# Substitutions in a helical minibinder against a Fis family regulator

The starting design was a 69-residue minibinder with three helices, modelled against a mostly helical surface of a Fis family transcriptional regulator from *Paraburkholderia humisilvae*. Nothing was measured at the bench: all structures and effects on binding are computed predictions.

Target sequence, possibly one domain of the protein: MPVSKRSTRSRGTPQPHRTRRLFLPLARSDAEKVILRCRLEFEAIRQGRADRANLDQMASTLLLIRYLTEAGHGLLPLPFFYETELMLFDAMEVYMRDGTPVVPGPLVERLVAAVNEYDRQLRETRLQAVIDASRKLDAYIARIKASLAERTSSAEPDPEETDAGD

Starting binder: DELKKEFKKIAKKLKESYDKKDKEDFYKNLKKFKKLYKEFLKEGDDDDEFLKKFSDKFGFLFYLLLEFI

Helix 3 supplied most of the interface. Near its beginning, binder Leu51 rested against target Tyr82, binder Ser55 hydrogen-bonded to target Arg66 and Glu85, and binder Asp56 formed a salt bridge with that arginine. Farther along, binder Phe58, Phe60, Phe62 and Tyr63 covered a largely hydrophobic surface including target Leu86, Phe89, Met92, Tyr140 and Ile144. From helix 2, binder Lys34 paired with target Asp90 and Glu93.

Each mutant was made from, and compared with, the working design, meaning the best binder sequence up to that point.

## K52S and F68L

Together, K52S and F68L in helix 3 were computed to be favorable. Binder Lys52 had leaned against target Glu70, whereas serine hydrogen-bonded to both target Glu70 and Arg66. A hydroxyl can donate and accept hydrogen bonds, which may suit this site of mixed charge. Binder residue 68 only grazed target Arg151 before and after. Neither substitution was tested alone, and both were carried forward.

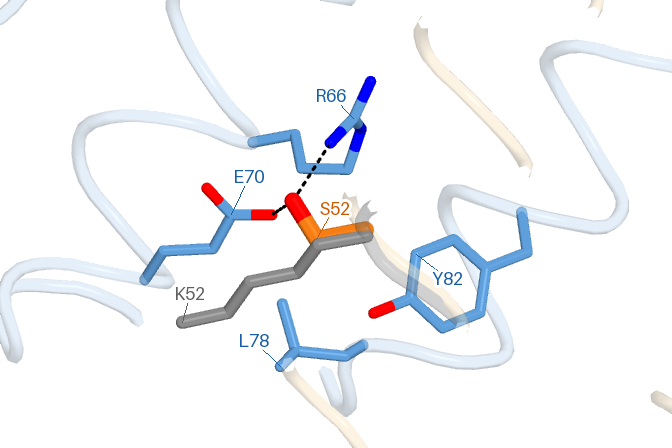
K52S, with the old side chain in gray, the new one in orange, and target Arg66, Glu70, Leu78 and Tyr82 in blue. These views use one predicted model apiece and draw its polar contacts as dashes; some don't hold up in repeat predictions, and the text doesn't count them.

## Y37L

Y37L, in helix 2, was predicted to destabilize the complex greatly. Binder Tyr37 had lain against target Leu86. The mutant could not be placed reliably on the target, leaving no new contacts to interpret, and tyrosine stayed.

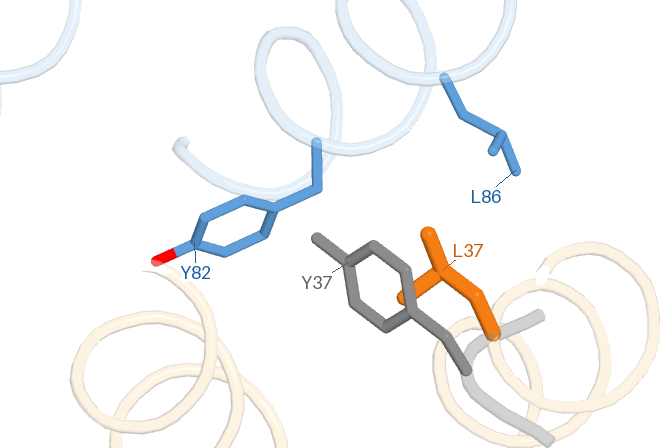
Y37L beside target Tyr82 and Leu86.

## D48F

D48F gave a better predicted binder. Early in helix 3, binder Asp48 had held a charge against target Leu78. Phenylalanine covered both target Leu78 and Pro79, plausibly a better match for these nonpolar residues, and gained a backbone hydrogen bond with target Tyr82. Binder Ser52 also switched a hydrogen bond from target Arg66 to Tyr82. D48F joined the working design.

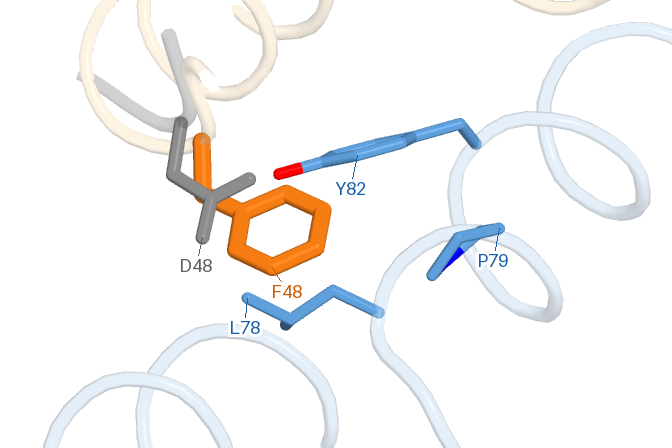
D48F with target Leu78, Pro79 and Tyr82.

## F60I

F60I, in helix 3, was computed to be unfavorable and was discarded. Binder Phe60 had spanned target Tyr140, Arg143, Ile144 and Ser147. Isoleucine reached only target Tyr140 and Arg143, and binder residues 56 and 60 lost their backbone hydrogen bonds with that tyrosine. The smaller, branched side chain probably covered this broad patch less well.

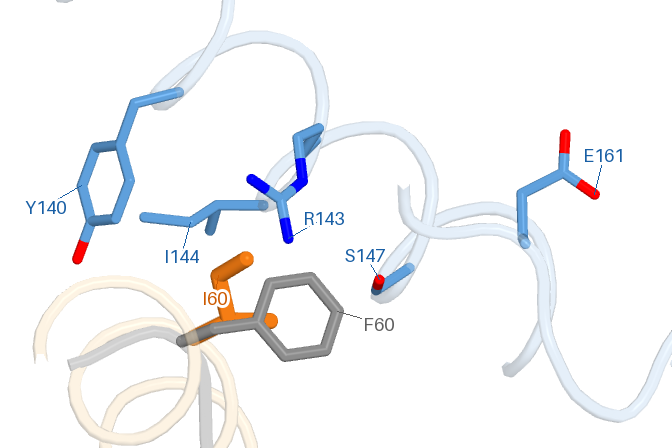
F60I near target Tyr140, Arg143, Ile144 and Ser147.

## K38A and L66Y

Combining K38A with L66Y produced a poorer predicted binder. In helix 2, alanine gave up the contact of binder Lys38 with target Leu86. Late in helix 3, tyrosine kept leucine's contact with target Met96 and added target Arg52 and Met92. Either the lost contact or the added bulk could have been responsible, and neither substitution was kept.

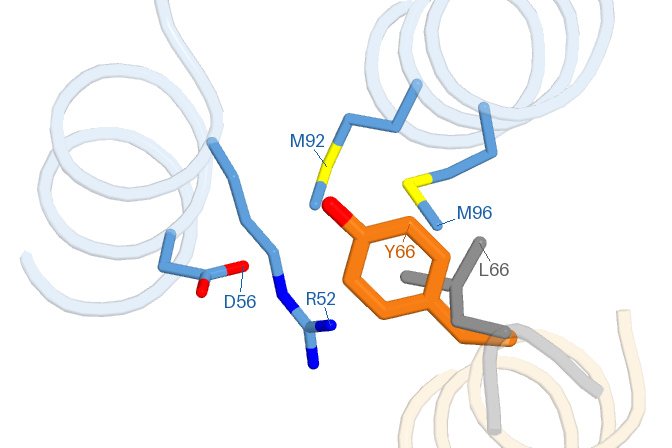
L66Y among target Arg52, Asp56, Met92 and Met96.

## K15D and F48Y

K15D with F48Y was predicted to destabilize the complex and was set aside. In helix 1, binder Lys15 had no persistent partner, and aspartate only brushed target Arg151, which gained a salt bridge with binder Asp19. Binder Tyr48 still covered target Leu78 and Pro79 but lacked the backbone hydrogen bond with target Tyr82. That loss may have mattered, although the effects were not separated.

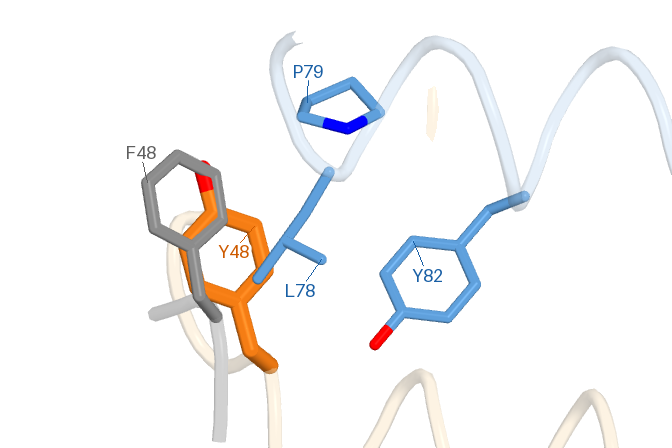
F48Y beside target Leu78, Pro79 and Tyr82.

## S55D and D56T

The helix 3 pair S55D and D56T was computed to be strongly unfavorable. Binder Ser55 had hydrogen-bonded to target Arg66 and Glu85, while binder Asp56 linked target Arg66, Tyr67 and Tyr140. No dependable arrangement emerged for the mutant, which was dropped. A carboxylate at binder position 55 might repel target Glu85, and threonine could not replace the salt bridge.

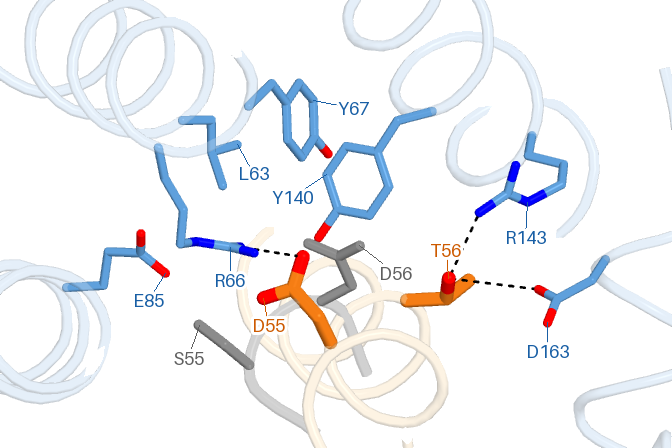
S55D and D56T with target Arg66, Tyr67, Glu85 and Tyr140.

## L51Q and G59N

L51Q and G59N, both in helix 3, made a far poorer predicted binder and were rejected. Glutamine remained against target Tyr82, but binder Phe48 lost its backbone hydrogen bond with that residue and its contact with target Pro79. Asparagine pressed against target Phe89, which glycine had scarcely reached. Either polar amide may have been ill suited to these aromatic surroundings.

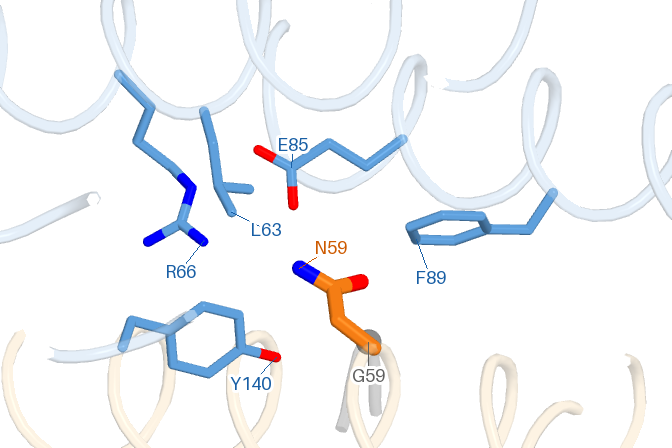
G59N near target Leu63, Glu85, Phe89 and Tyr140.

## Y63W

Y63W was predicted to destabilize the complex severely. In helix 3, binder Tyr63 had hydrogen-bonded to the target's Asp56 while nestling against target Met92 and Ile144. Tryptophan is larger and lacks the hydroxyl, so it may have fitted poorly, but the mutant's placement was too uncertain to tell. Tyrosine was retained.

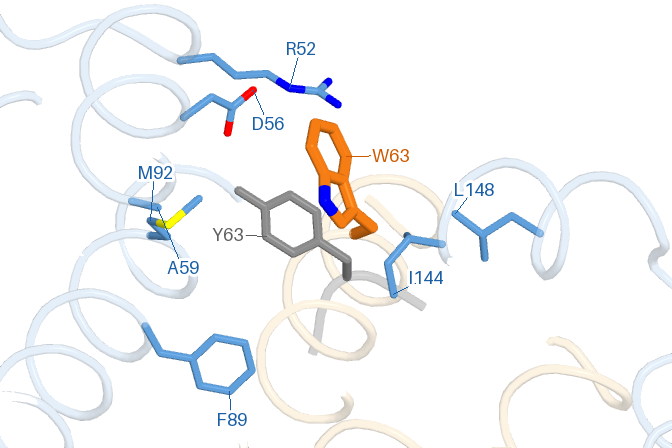
Y63W among target Asp56, Phe89, Met92 and Ile144.

## K15T

K15T was computed to be unfavorable and was not kept. Unlike lysine, threonine lightly touched target Arg151. That arginine gained a salt bridge with binder Asp19 and lost contact with the similarly charged binder Lys21. These changes look electrostatically helpful, so the contacts do not readily explain the result.

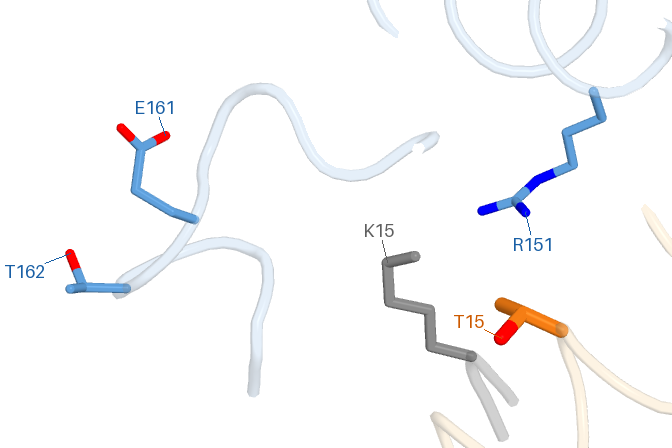
K15T near target Arg151, Glu161 and Thr162.

## Y27F

With Y27F in helix 2, the mutant was a poorer predicted binder. The ring still lay against target Glu93 and Arg97, but removing the hydroxyl removed its hydrogen bond to the glutamate. That bond probably contributed in this working design, which kept its tyrosine.

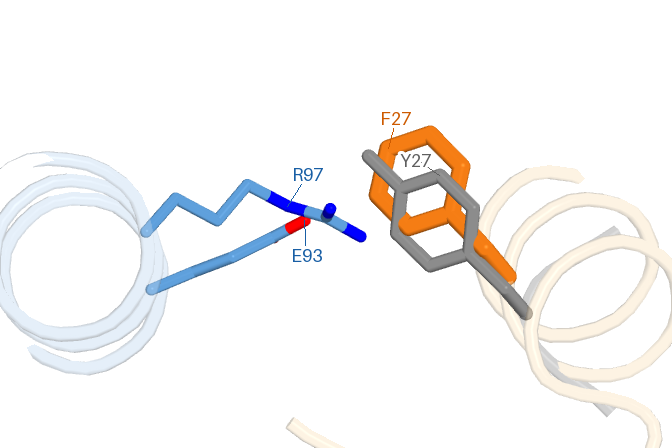
Y27F beside target Glu93 and Arg97.

## L51I and D56E

L51I with D56E was computed to be highly unfavorable. The longer acid at binder position 56 paired with target Arg143, abandoning target Arg66 and Tyr67. Binder Ile51 still met target Tyr82, but binder Phe48 lost its backbone hydrogen bond there and its contact with target Pro79. Either disturbance could have been costly, and both substitutions were discarded.

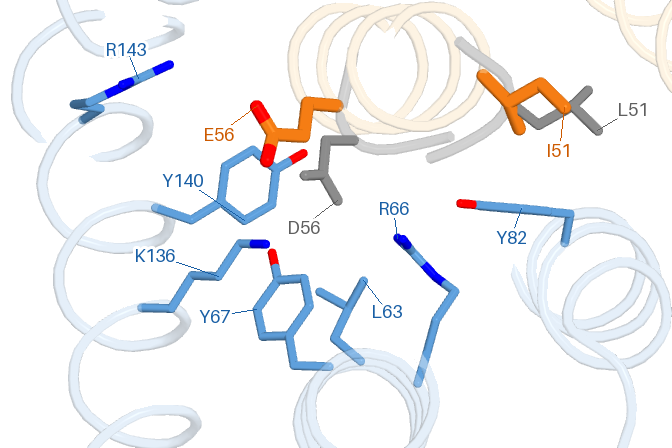
L51I and D56E with target Arg66, Tyr67, Tyr82, Tyr140 and Arg143.

## K15N and L51I

Pairing K15N with L51I yielded a much poorer predicted binder, leaving the working design unchanged. Binder Asn15 gained a hydrogen bond to target Arg151 as binder Lys21 lost contact with it, and binder Ile51 stayed against target Tyr82. These contacts do not account for so large a decline, although the recurrence of L51I made it a suspect.

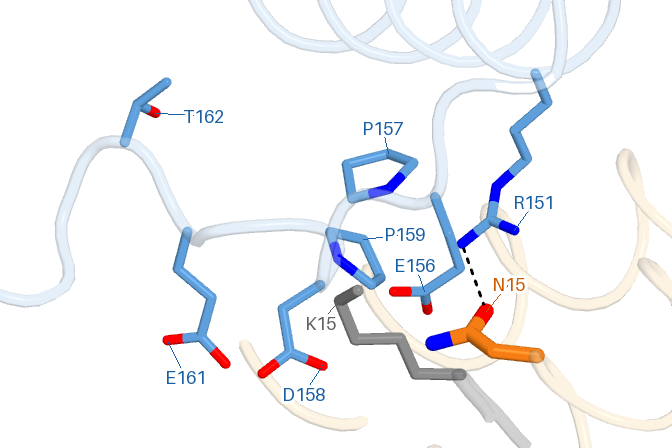
K15N near target Arg151, Glu156 and Pro157.

## D56E and F60I

D56E and F60I together were predicted to destabilize the complex and were not adopted. Binder Glu56 again exchanged target Arg66 and Tyr67 for Arg143. Binder Ile60 merely skimmed target Tyr140, Ile144 and Ser147, which phenylalanine had covered. Because F60I was unfavorable alone, the glutamate's own effect remained unresolved.

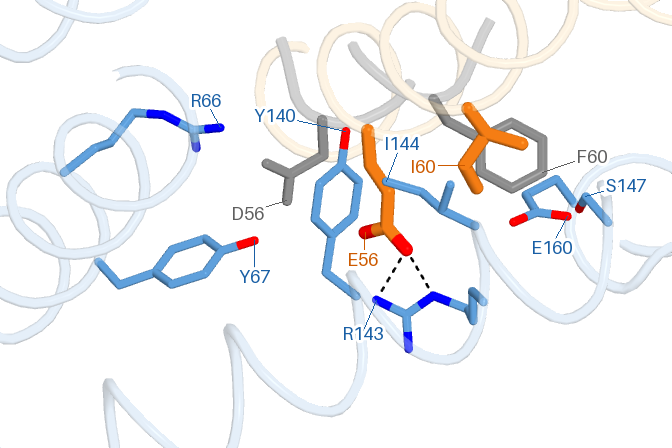
D56E and F60I among target Arg66, Tyr67, Tyr140, Arg143 and Ile144.

## L64M

L64M, in helix 3, was predicted to stabilize the complex greatly. Binder Leu64 had contacted target Leu148, yet methionine found no lasting partner. Elsewhere, binder Leu30 and Lys34 gained contact with target Phe89, binder Tyr37 hydrogen-bonded to the backbone of target Tyr82, and binder Tyr27 let go of target Glu93. The benefit may therefore have been indirect, through a reseating of helix 2. L64M was carried forward.

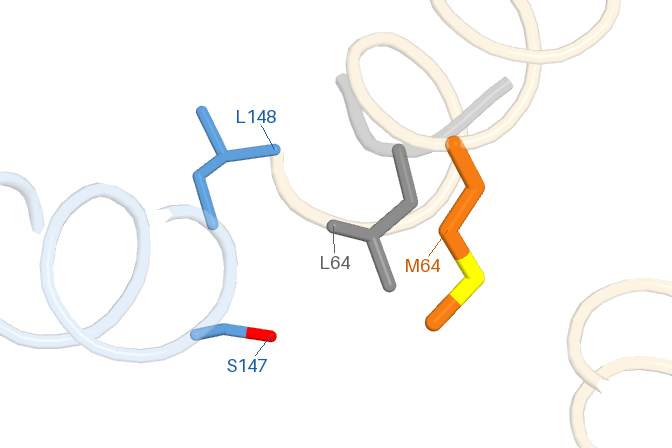
L64M near target Ser147 and Leu148.

## L51I

L51I alone was computed to be strongly unfavorable, so leucine stayed. Isoleucine preserved contact with target Tyr82, but binder Phe48 and Ser52 lost their hydrogen bonds with that residue. Isoleucine branches closer to the backbone and is less suited to helices. Since every mutant replacing binder Leu51 fared much worse, leucine's shape probably mattered as well as its hydrophobicity.

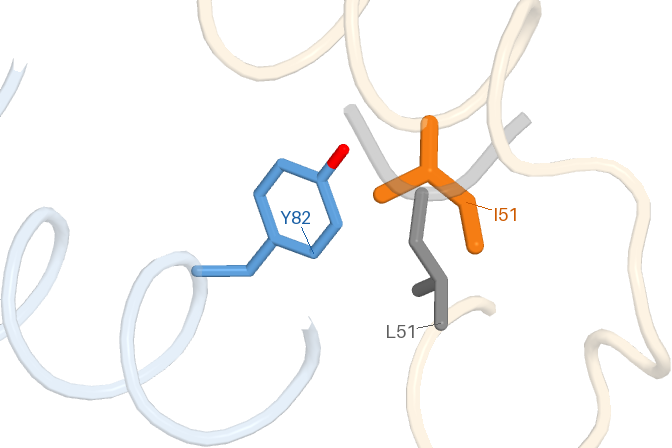
L51I beside target Tyr82.

## Y37L and L66A

Y37L combined with L66A gave a better predicted binder, and both were kept. Binder Leu37 retained contact with target Leu86 but lost the tyrosine's interactions with target Tyr82. Binder Ala66 withdrew from target Arg52 and hardly reached target Met96. Meanwhile, binder Ser55, Leu61 and Phe62 gained contacts with target Tyr82, Phe89 and Arg52, respectively, suggesting that smaller side chains let neighbors settle closer.

Y37L alone had been strongly unfavorable before D48F and L64M were present. Those substitutions or L66A may have changed its effect, so neither member of this pair can be credited separately.

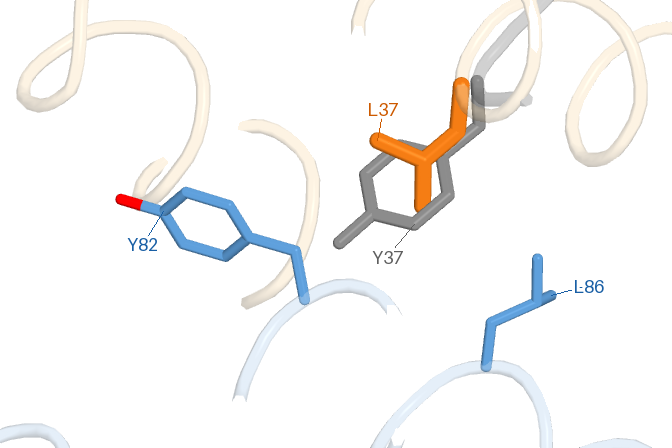
Y37L with target Tyr82 and Leu86.

## The resulting design

The best design overall carried Y37L, D48F, K52S, L64M, L66A and F68L. It was a far better predicted binder than the starting design, and its interface was modelled with confidence.

Final binder: DELKKEFKKIAKKLKESYDKKDKEDFYKNLKKFKKLLKEFLKEGDDDFEFLSKFSDKFGFLFYMLAELI

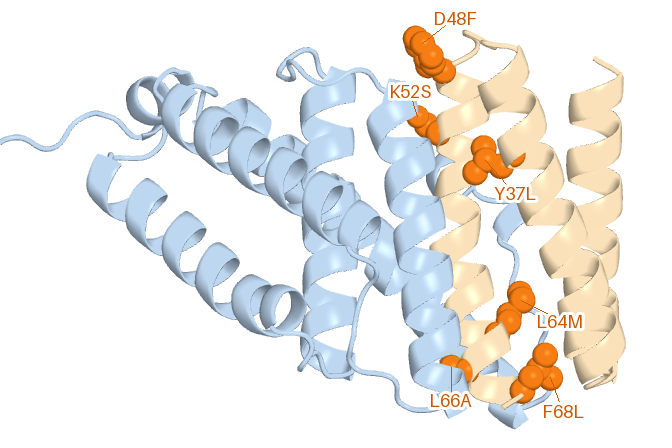
The whole final complex, with the target in pale blue, the binder in pale orange and side chains that differ from the start as orange spheres.

## What this target wants from a binder

The predictions favor an interface carried by helix 3. At its beginning, they prefer phenylalanine at binder position 48, over target Leu78 and Pro79, and leucine at 51, against target Tyr82. Next come short polar side chains: binder Ser52, Ser55 and Asp56 engaged target Arg66, Tyr67, Glu70 and Glu85. Beyond them, the aromatic binder residues Phe58, Phe60, Phe62 and Tyr63 covered the surface around target Leu86, Phe89, Tyr140 and Ile144, though only positions 60 and 63 were probed. Helix 2 added support through the salt bridges of binder Lys34 and contacts with target Leu86 and Phe89.

The predictions also favor methionine at binder position 64 and, in that setting, leucine at 37 together with alanine at 66. They argue against isoleucine at binder positions 51 or 60, tryptophan at 63, threonine at 15 and, at least before L64M, phenylalanine at 27. Paired substitutions further suggest caution in altering binder Ser55, Asp56 or Gly59. Added contacts alone were a poor guide to predicted binding, since a substitution could also change how its neighbors met the target.